The target is a beta-lactamase-inhibitor-like PepSY-like domain-containing protein from Bacteroidota.

Target sequence: MKMTILALVFATGFSTVALAQEKKEKNENVKVPAVVEQAFQKKHPNIKAKWEKEDGKYEAGFKQNGKKMSVLYTAAGTMEESEIEIAADQLPASVPQYITQHKLGPIKEAAKITKANGTVLYEAEVKSGDALFDVKGNFVTLKKD

Starting binder sequence: MKSAKELLSEILQTALILAAKKPNEKEEAKKLLKELKKILKEFKKEYPELEDIYNQAIKFIEYYEKGEKEKAREAYKKLKEMVFDYVESN

This is the structural model for those sequences.
């Protein structure tokens, strides 16, 4: 099982707007299996997501309670992980400490990732990519662009 | 000699570590606050033309020292905006 985190949703806001302008129809740009869309709507009723396909999986990008979120589904409609935007001061303090010590900063965006098995990771977007930390704030890996 | 971008990165990251500290980490917070003030003194000396960013960092420190956590957090968010705007424009 890959520990890879999809950083595309949190890199910029412009990619989502550009997709909406090209073809105009959200569902027609990415053909989402009915089981995936049903799983999303059951959990997030009345929310319209922007869908992307990556490596045979489907990622829903949306806003909930004013925060950017994404959820990753298998083609069978099984949720694998979710990601929610957080304020950078909600990161464990060891996260910005690590980033400063390794001269990776500053932090542009932060997120909390929850995997289907309950595992929590923190993500900090820096110039060289996405730095991942465990729930205690220990460094895990840097996902380069 | 550090560039404006390097000093601003240090200012922003030190302020973030302070904002993320839990209340029971007071001694470490005092050391970081002293370091931030030292960095800001150097920044003001070397880049006086960036006074607006300096003043915003001072606002963060003032709210932090008064224990006004939400005002300090908001001051940090504004400081971050200003630093990233500068970095992206220069």

Every structure here is modeled, and every statement about binding is a prediction drawn from a computed interface score rather than a measurement.

## Mutant 1: Q13R

The starting binder is the first baseline, the design to beat. It has no reliable placement on the target, so the partners of its Q13, in helix 1, are unknown. What does a longer, positively charged arginine do here?

Result: Predicted affinity falls, and Q13 stays. The mutant cannot be placed reliably either, so contacts offer no explanation.

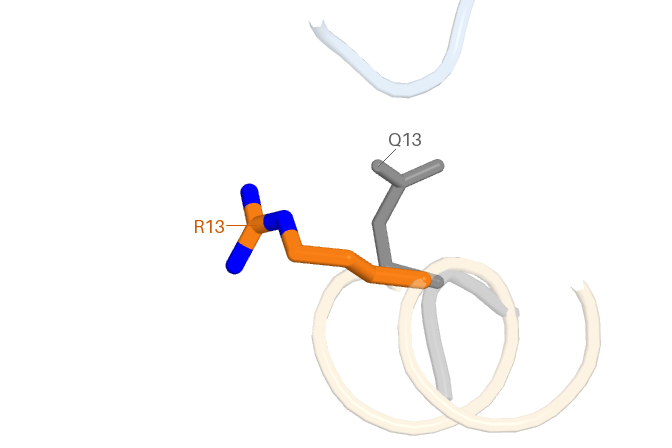
Q13R with the old binder laid onto the new pose, the old side chain gray and the new one orange; target residues, blue in close-ups, are too distant to be drawn. Throughout, dashed lines are the polar contacts of just the one model drawn; the text follows the consensus of the predictions, so the two can differ.

## Mutant 2: K80L

The binder's K80, in helix 4, likewise has no known partners. How does trading its charge for a hydrophobic leucine compare?

Result: K80L is inferior by the score and is dropped. The binding geometry remains uncertain, as does the reason for the loss.

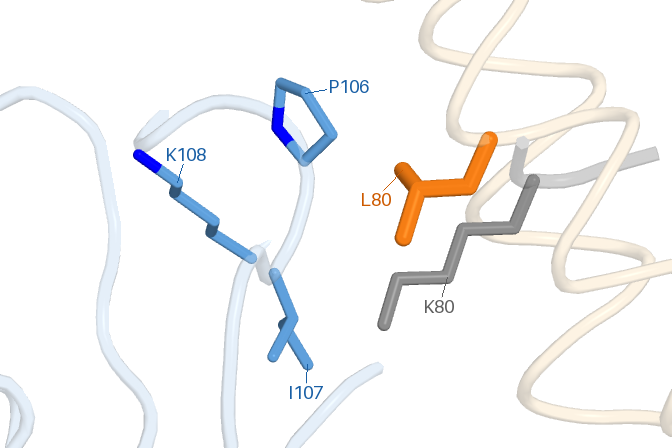
K80L with target residues P106, I107 and K108.

## Mutant 3: K21L

K21 lies in a binder loop, again with no contacts that can be trusted. What follows from the same lysine-to-leucine change at this position?

Result: Predicted affinity rises, and K21L becomes the baseline. The binder now takes a credible position, with L21 just brushing target A93. Leucine may suit that small nonpolar neighbor better than a charged lysine, though so light a contact is only a partial explanation.

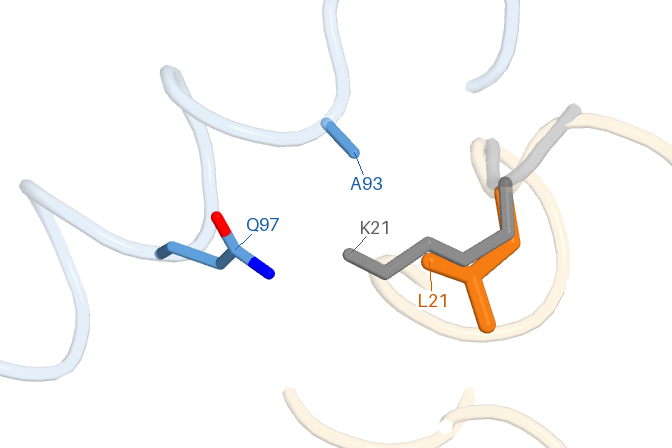
K21L with target residues A93 and Q97.

## Mutant 4: Y76F

Y76, in the binder's helix 4, makes no consistent contact with the target. Does it matter if the ring loses its hydroxyl?

Result: The mutant is inferior by the score, so the baseline keeps Y76. F76 finds no lasting partner either, and the contacts do not account for the difference.

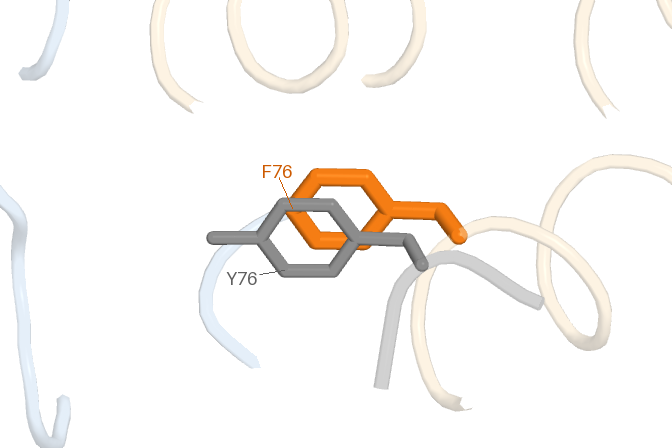
Y76F, with no target residue near enough to be drawn.

## Mutant 5: F84L

The binder's F84, in helix 4, rests against target P106, I107 and K108. How does leucine, also hydrophobic but smaller, fare in its place?

Result: Predicted affinity falls sharply, and F84 stays. With L84 the model no longer settles on a binding position. The broad ring probably covers this stretch of the target in a way that leucine cannot.

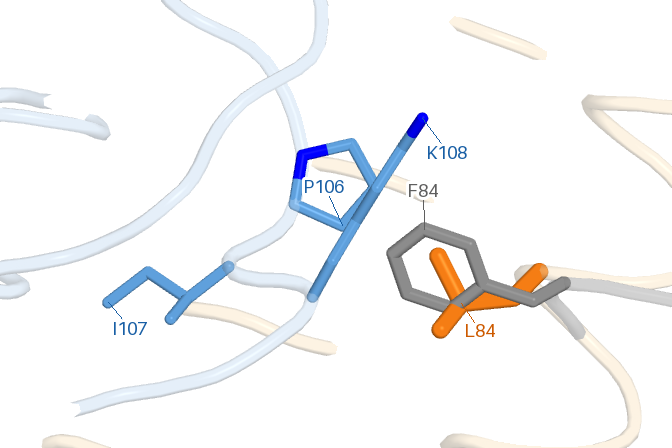
F84L with target residues P106, I107 and K108.

## Mutant 6: F84Y

Tyrosine keeps the ring that binder F84 lays against target P106, I107 and K108, and adds a hydroxyl. What is the effect?

Result: F84Y is far inferior by the score and is discarded. Its placement is unreliable too. The hydroxyl may crowd the site or be buried without a partner, and together the two changes suggest a need for both the shape and the nonpolar character of phenylalanine.

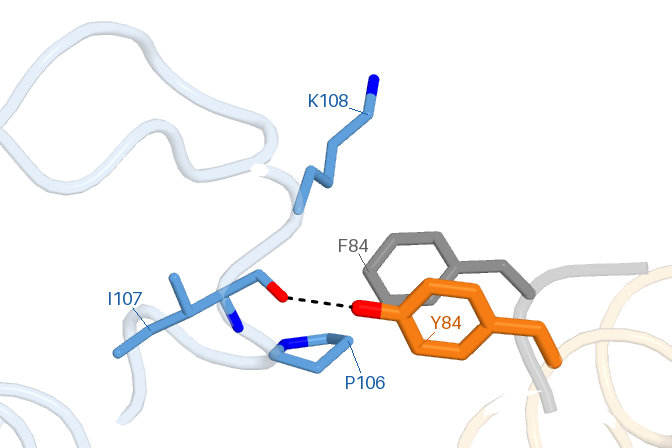
F84Y with target residues P106, I107 and K108.

## Mutant 7: A20Q

A20, in the binder's helix 1, sets its methyl group against target D89 and A93. What happens with glutamine, which reaches farther and can form hydrogen bonds?

Result: There is a large fall in predicted affinity, and A20 is retained. The complex loses its defined arrangement. Alanine likely allows helix 1 to approach the target closely, leaving too little room for glutamine.

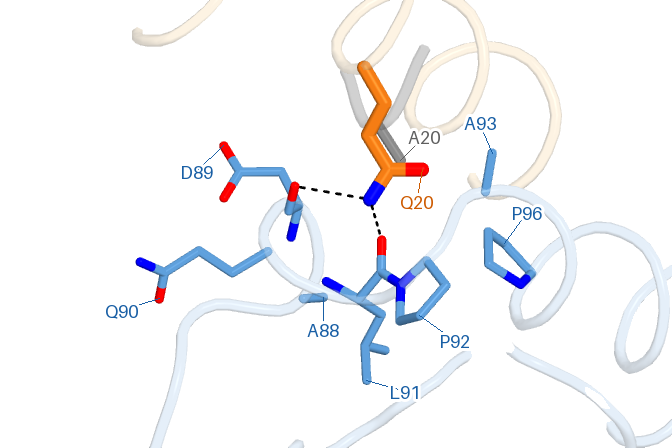
A20Q with nearby target residues, including D89, A93 and P96.

## Mutant 8: L12Y

The binder's L12, in helix 1, sits against target P106. How does the interface respond to a larger, aromatic tyrosine?

Result: Predicted affinity rises greatly, making L12Y/K21L the baseline. Y12 itself only grazes target P106 and I107, but contacts shift elsewhere. Binder L21 settles against target A93, binder E28 hydrogen-bonds to target Q97, and binder Y76 meets target D89. Meanwhile, binder Q13 loses its contact with target P106 and its hydrogen bond to the I107 backbone, and binder L16 parts from I107. The gain seems to come from a reseating of the binder more than from tyrosine's own contacts.

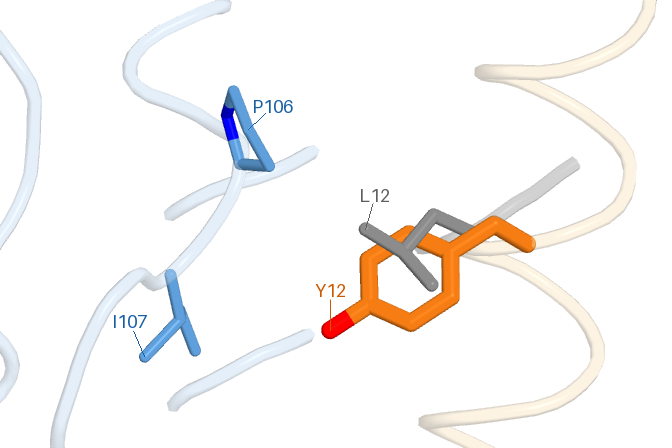
L12Y with target residues P106 and I107.

## Mutant 9: Y76F

In this baseline, the binder's Y76 lies against target D89. What does removing its hydroxyl do in that setting?

Result: The mutant is superior by the score, and L12Y/K21L/Y76F becomes the baseline. F76 still lies against D89. Binder S9 and Y12 now press on target P106, and Y12 hydrogen-bonds to the target's I107 backbone, while binder L21 loses its packing against target A93.

The same change lowers predicted affinity in mutant 4, where position 76 has no regular partner. Once the ring meets the target, shedding the hydroxyl may permit a small adjustment that helps helix 1 fit. A change's value can depend on the rest of the sequence.

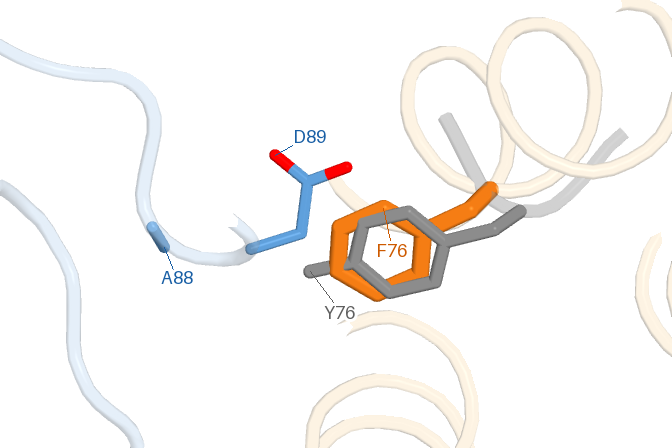
Y76F with target residues A88 and D89.

## Mutant 10: R73I

R73, in the binder's helix 4, both leans on target D89 and forms a salt bridge with it. How does an uncharged, branched isoleucine compare?

Result: Predicted affinity falls, so R73 remains. I73 still touches D89 but cannot pair with its negative charge, which points to the lost salt bridge as the likely cost.

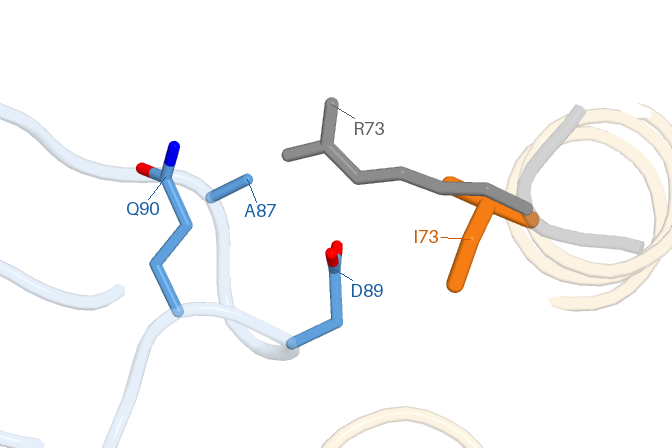
R73I with target residues A87, D89 and Q90.

## Mutant 11: E88D

The binder's E88, in helix 4, forms a salt bridge with target K108. Aspartate carries the same charge on a side chain one carbon shorter. Does the length matter?

Result: Predicted affinity is essentially unchanged, and the baseline keeps E88. D88 makes the same salt bridge, perhaps because the flexible lysine can reach either acid.

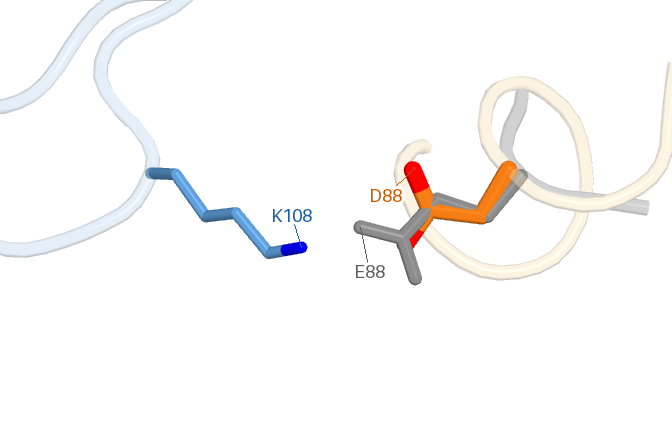
E88D with target residue K108.

## Mutant 12: F76I

The ring of binder F76 rests on target D89. What if this helix 4 position stays hydrophobic but becomes isoleucine?

Result: By the score, F76I is inferior, and F76 stays. I76 only skims D89. Binder Y12 loses its packing and hydrogen bond with target I107, and binder Q13 loses its hydrogen bond to target T100. New contacts form, from binder Q13, R73 and K80 to target I107, the D89 backbone and K108 respectively, but apparently do not compensate. The ring's reach may help hold the binder at a favorable angle.

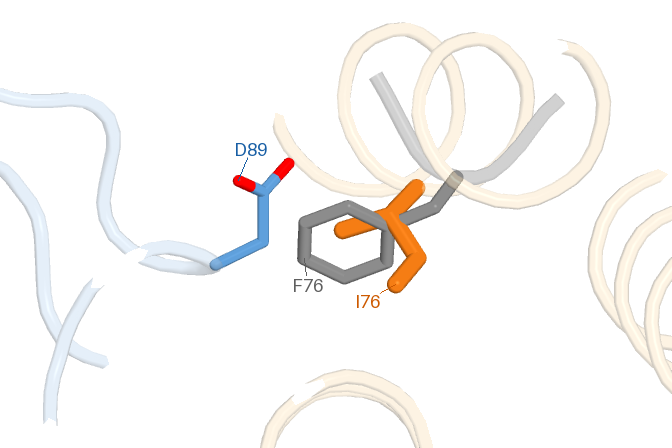
F76I with target residue D89.

## Mutant 13: S9T

S9, in the binder's helix 1, touches target P106. What comes of the extra methyl group of threonine?

Result: The two designs are about level by the score, so S9 is kept. T9 touches target G105 as well as P106, but the added contact appears to be worth little.

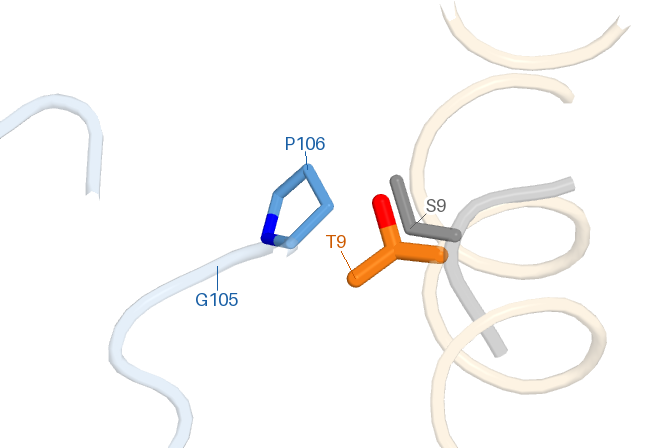
S9T with target residues G105 and P106.

## Mutant 14: L16M

The binder's L16, in helix 1, nestles among target A88, D89, P96 and I107 in the current baseline. How does methionine, similar in volume but unbranched and more flexible, fare there?

Result: Predicted affinity falls steeply, and L16 stays. The mutant has no dependable binding position. Leucine's branched shape probably fits among these neighbors in a way that hydrophobicity alone cannot replace.

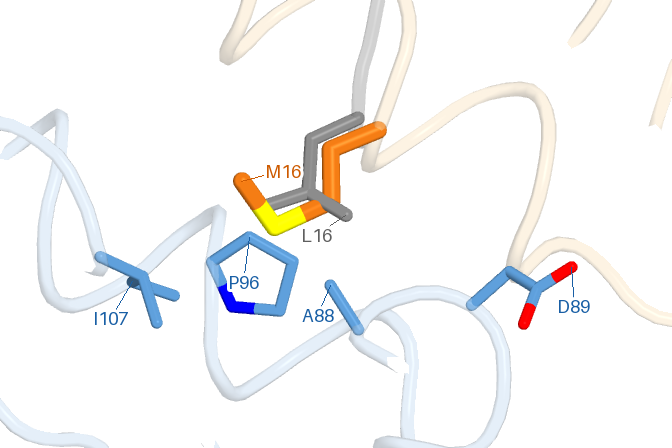
L16M with target residues A88, D89, P96 and I107.

## Mutant 15: S9K

Binder S9 offers target P106 a small, neutral side chain. What does a long, positively charged lysine do instead?

Result: Predicted affinity holds roughly steady, and the change is not carried forward. K9 keeps the contact with P106. Since serine, threonine and lysine fare alike, this position probably has room to spare.

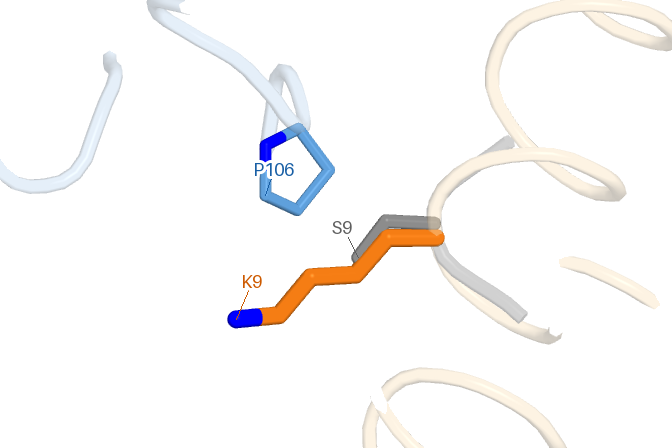
S9K with target residue P106.

## Mutant 16: Q13M

In the current baseline, Q13 of the binder's helix 1 touches target P106 and hydrogen-bonds to target T100 and the I107 backbone. What happens when nonpolar methionine replaces it?

Result: The mutant is about equal by the score, and Q13 remains. M13 gives up the hydrogen bonds and lies against target P96, I99, P106 and I107. The added hydrophobic contact plausibly offsets the lost polar bonds.

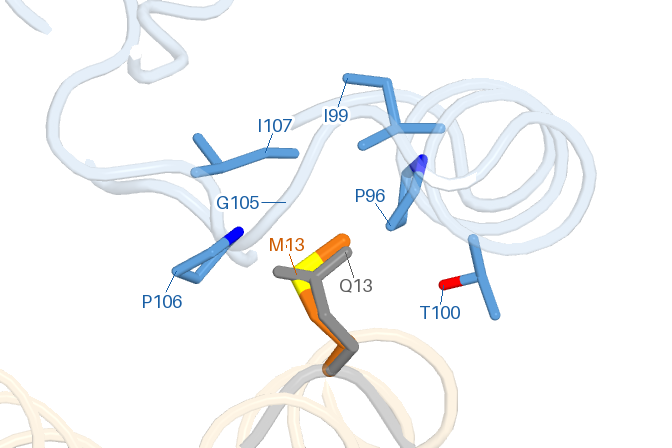
Q13M with nearby target residues, including P96, I99, T100, P106 and I107.

## What the predictions favor

The best design overall is L12Y/K21L/Y76F. It is far superior to the start by the score, and its interface is modeled with confidence.

Final binder sequence: MKSAKELLSEIYQTALILAALKPNEKEEAKKLLKELKKILKEFKKEYPELEDIYNQAIKFIEYYEKGEKEKAREAFKKLKEMVFDYVESN

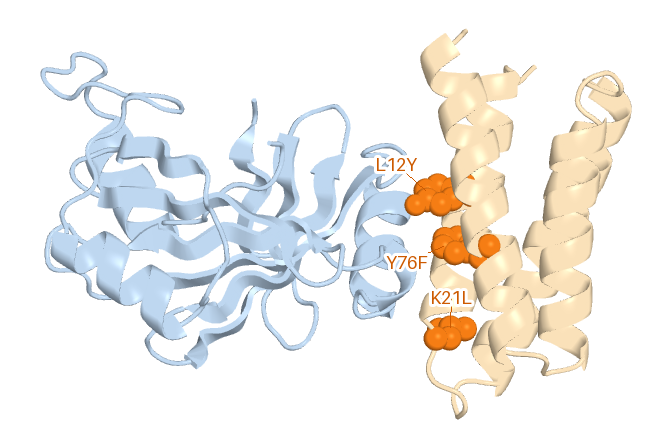
The whole final complex, with the target pale blue, the binder pale orange and the side chains that differ from the start shown as orange spheres.

The predictions favor a binder whose helices 1 and 4 cover both the target's helical stretch from A88 to T100 and its P106–K108 segment. Three binder positions appear most demanding: a branched leucine at 16 among target A88, D89, P96 and I107, a small alanine at 20 against target D89 and A93, and a phenylalanine at 84 across target P106 to K108. Tyrosine is favored at binder position 12, beside target P106 and I107, and leucine over lysine at loop position 21. With Y12 present, phenylalanine is the preferred residue tried at 76.

Around this packing, the modeled interface pairs opposite charges, with binder R73 meeting target D89 and either acid at binder position 88 meeting target K108. Binder I17 adds packing against target P96 and Q97, while binder E28 and K80 hydrogen-bond to target Q97 and the K108 backbone respectively. Binder position 9 accepts serine, threonine or lysine, and position 13 glutamine or methionine.

The changes to avoid most, by these predictions, are those that reshape the closely fitted side chains, even when they look conservative: L16M, A20Q, F84L and F84Y. Removing the charge at 73 or the ring at 76 carries a smaller predicted cost, as do Q13R and K80L in the starting binder.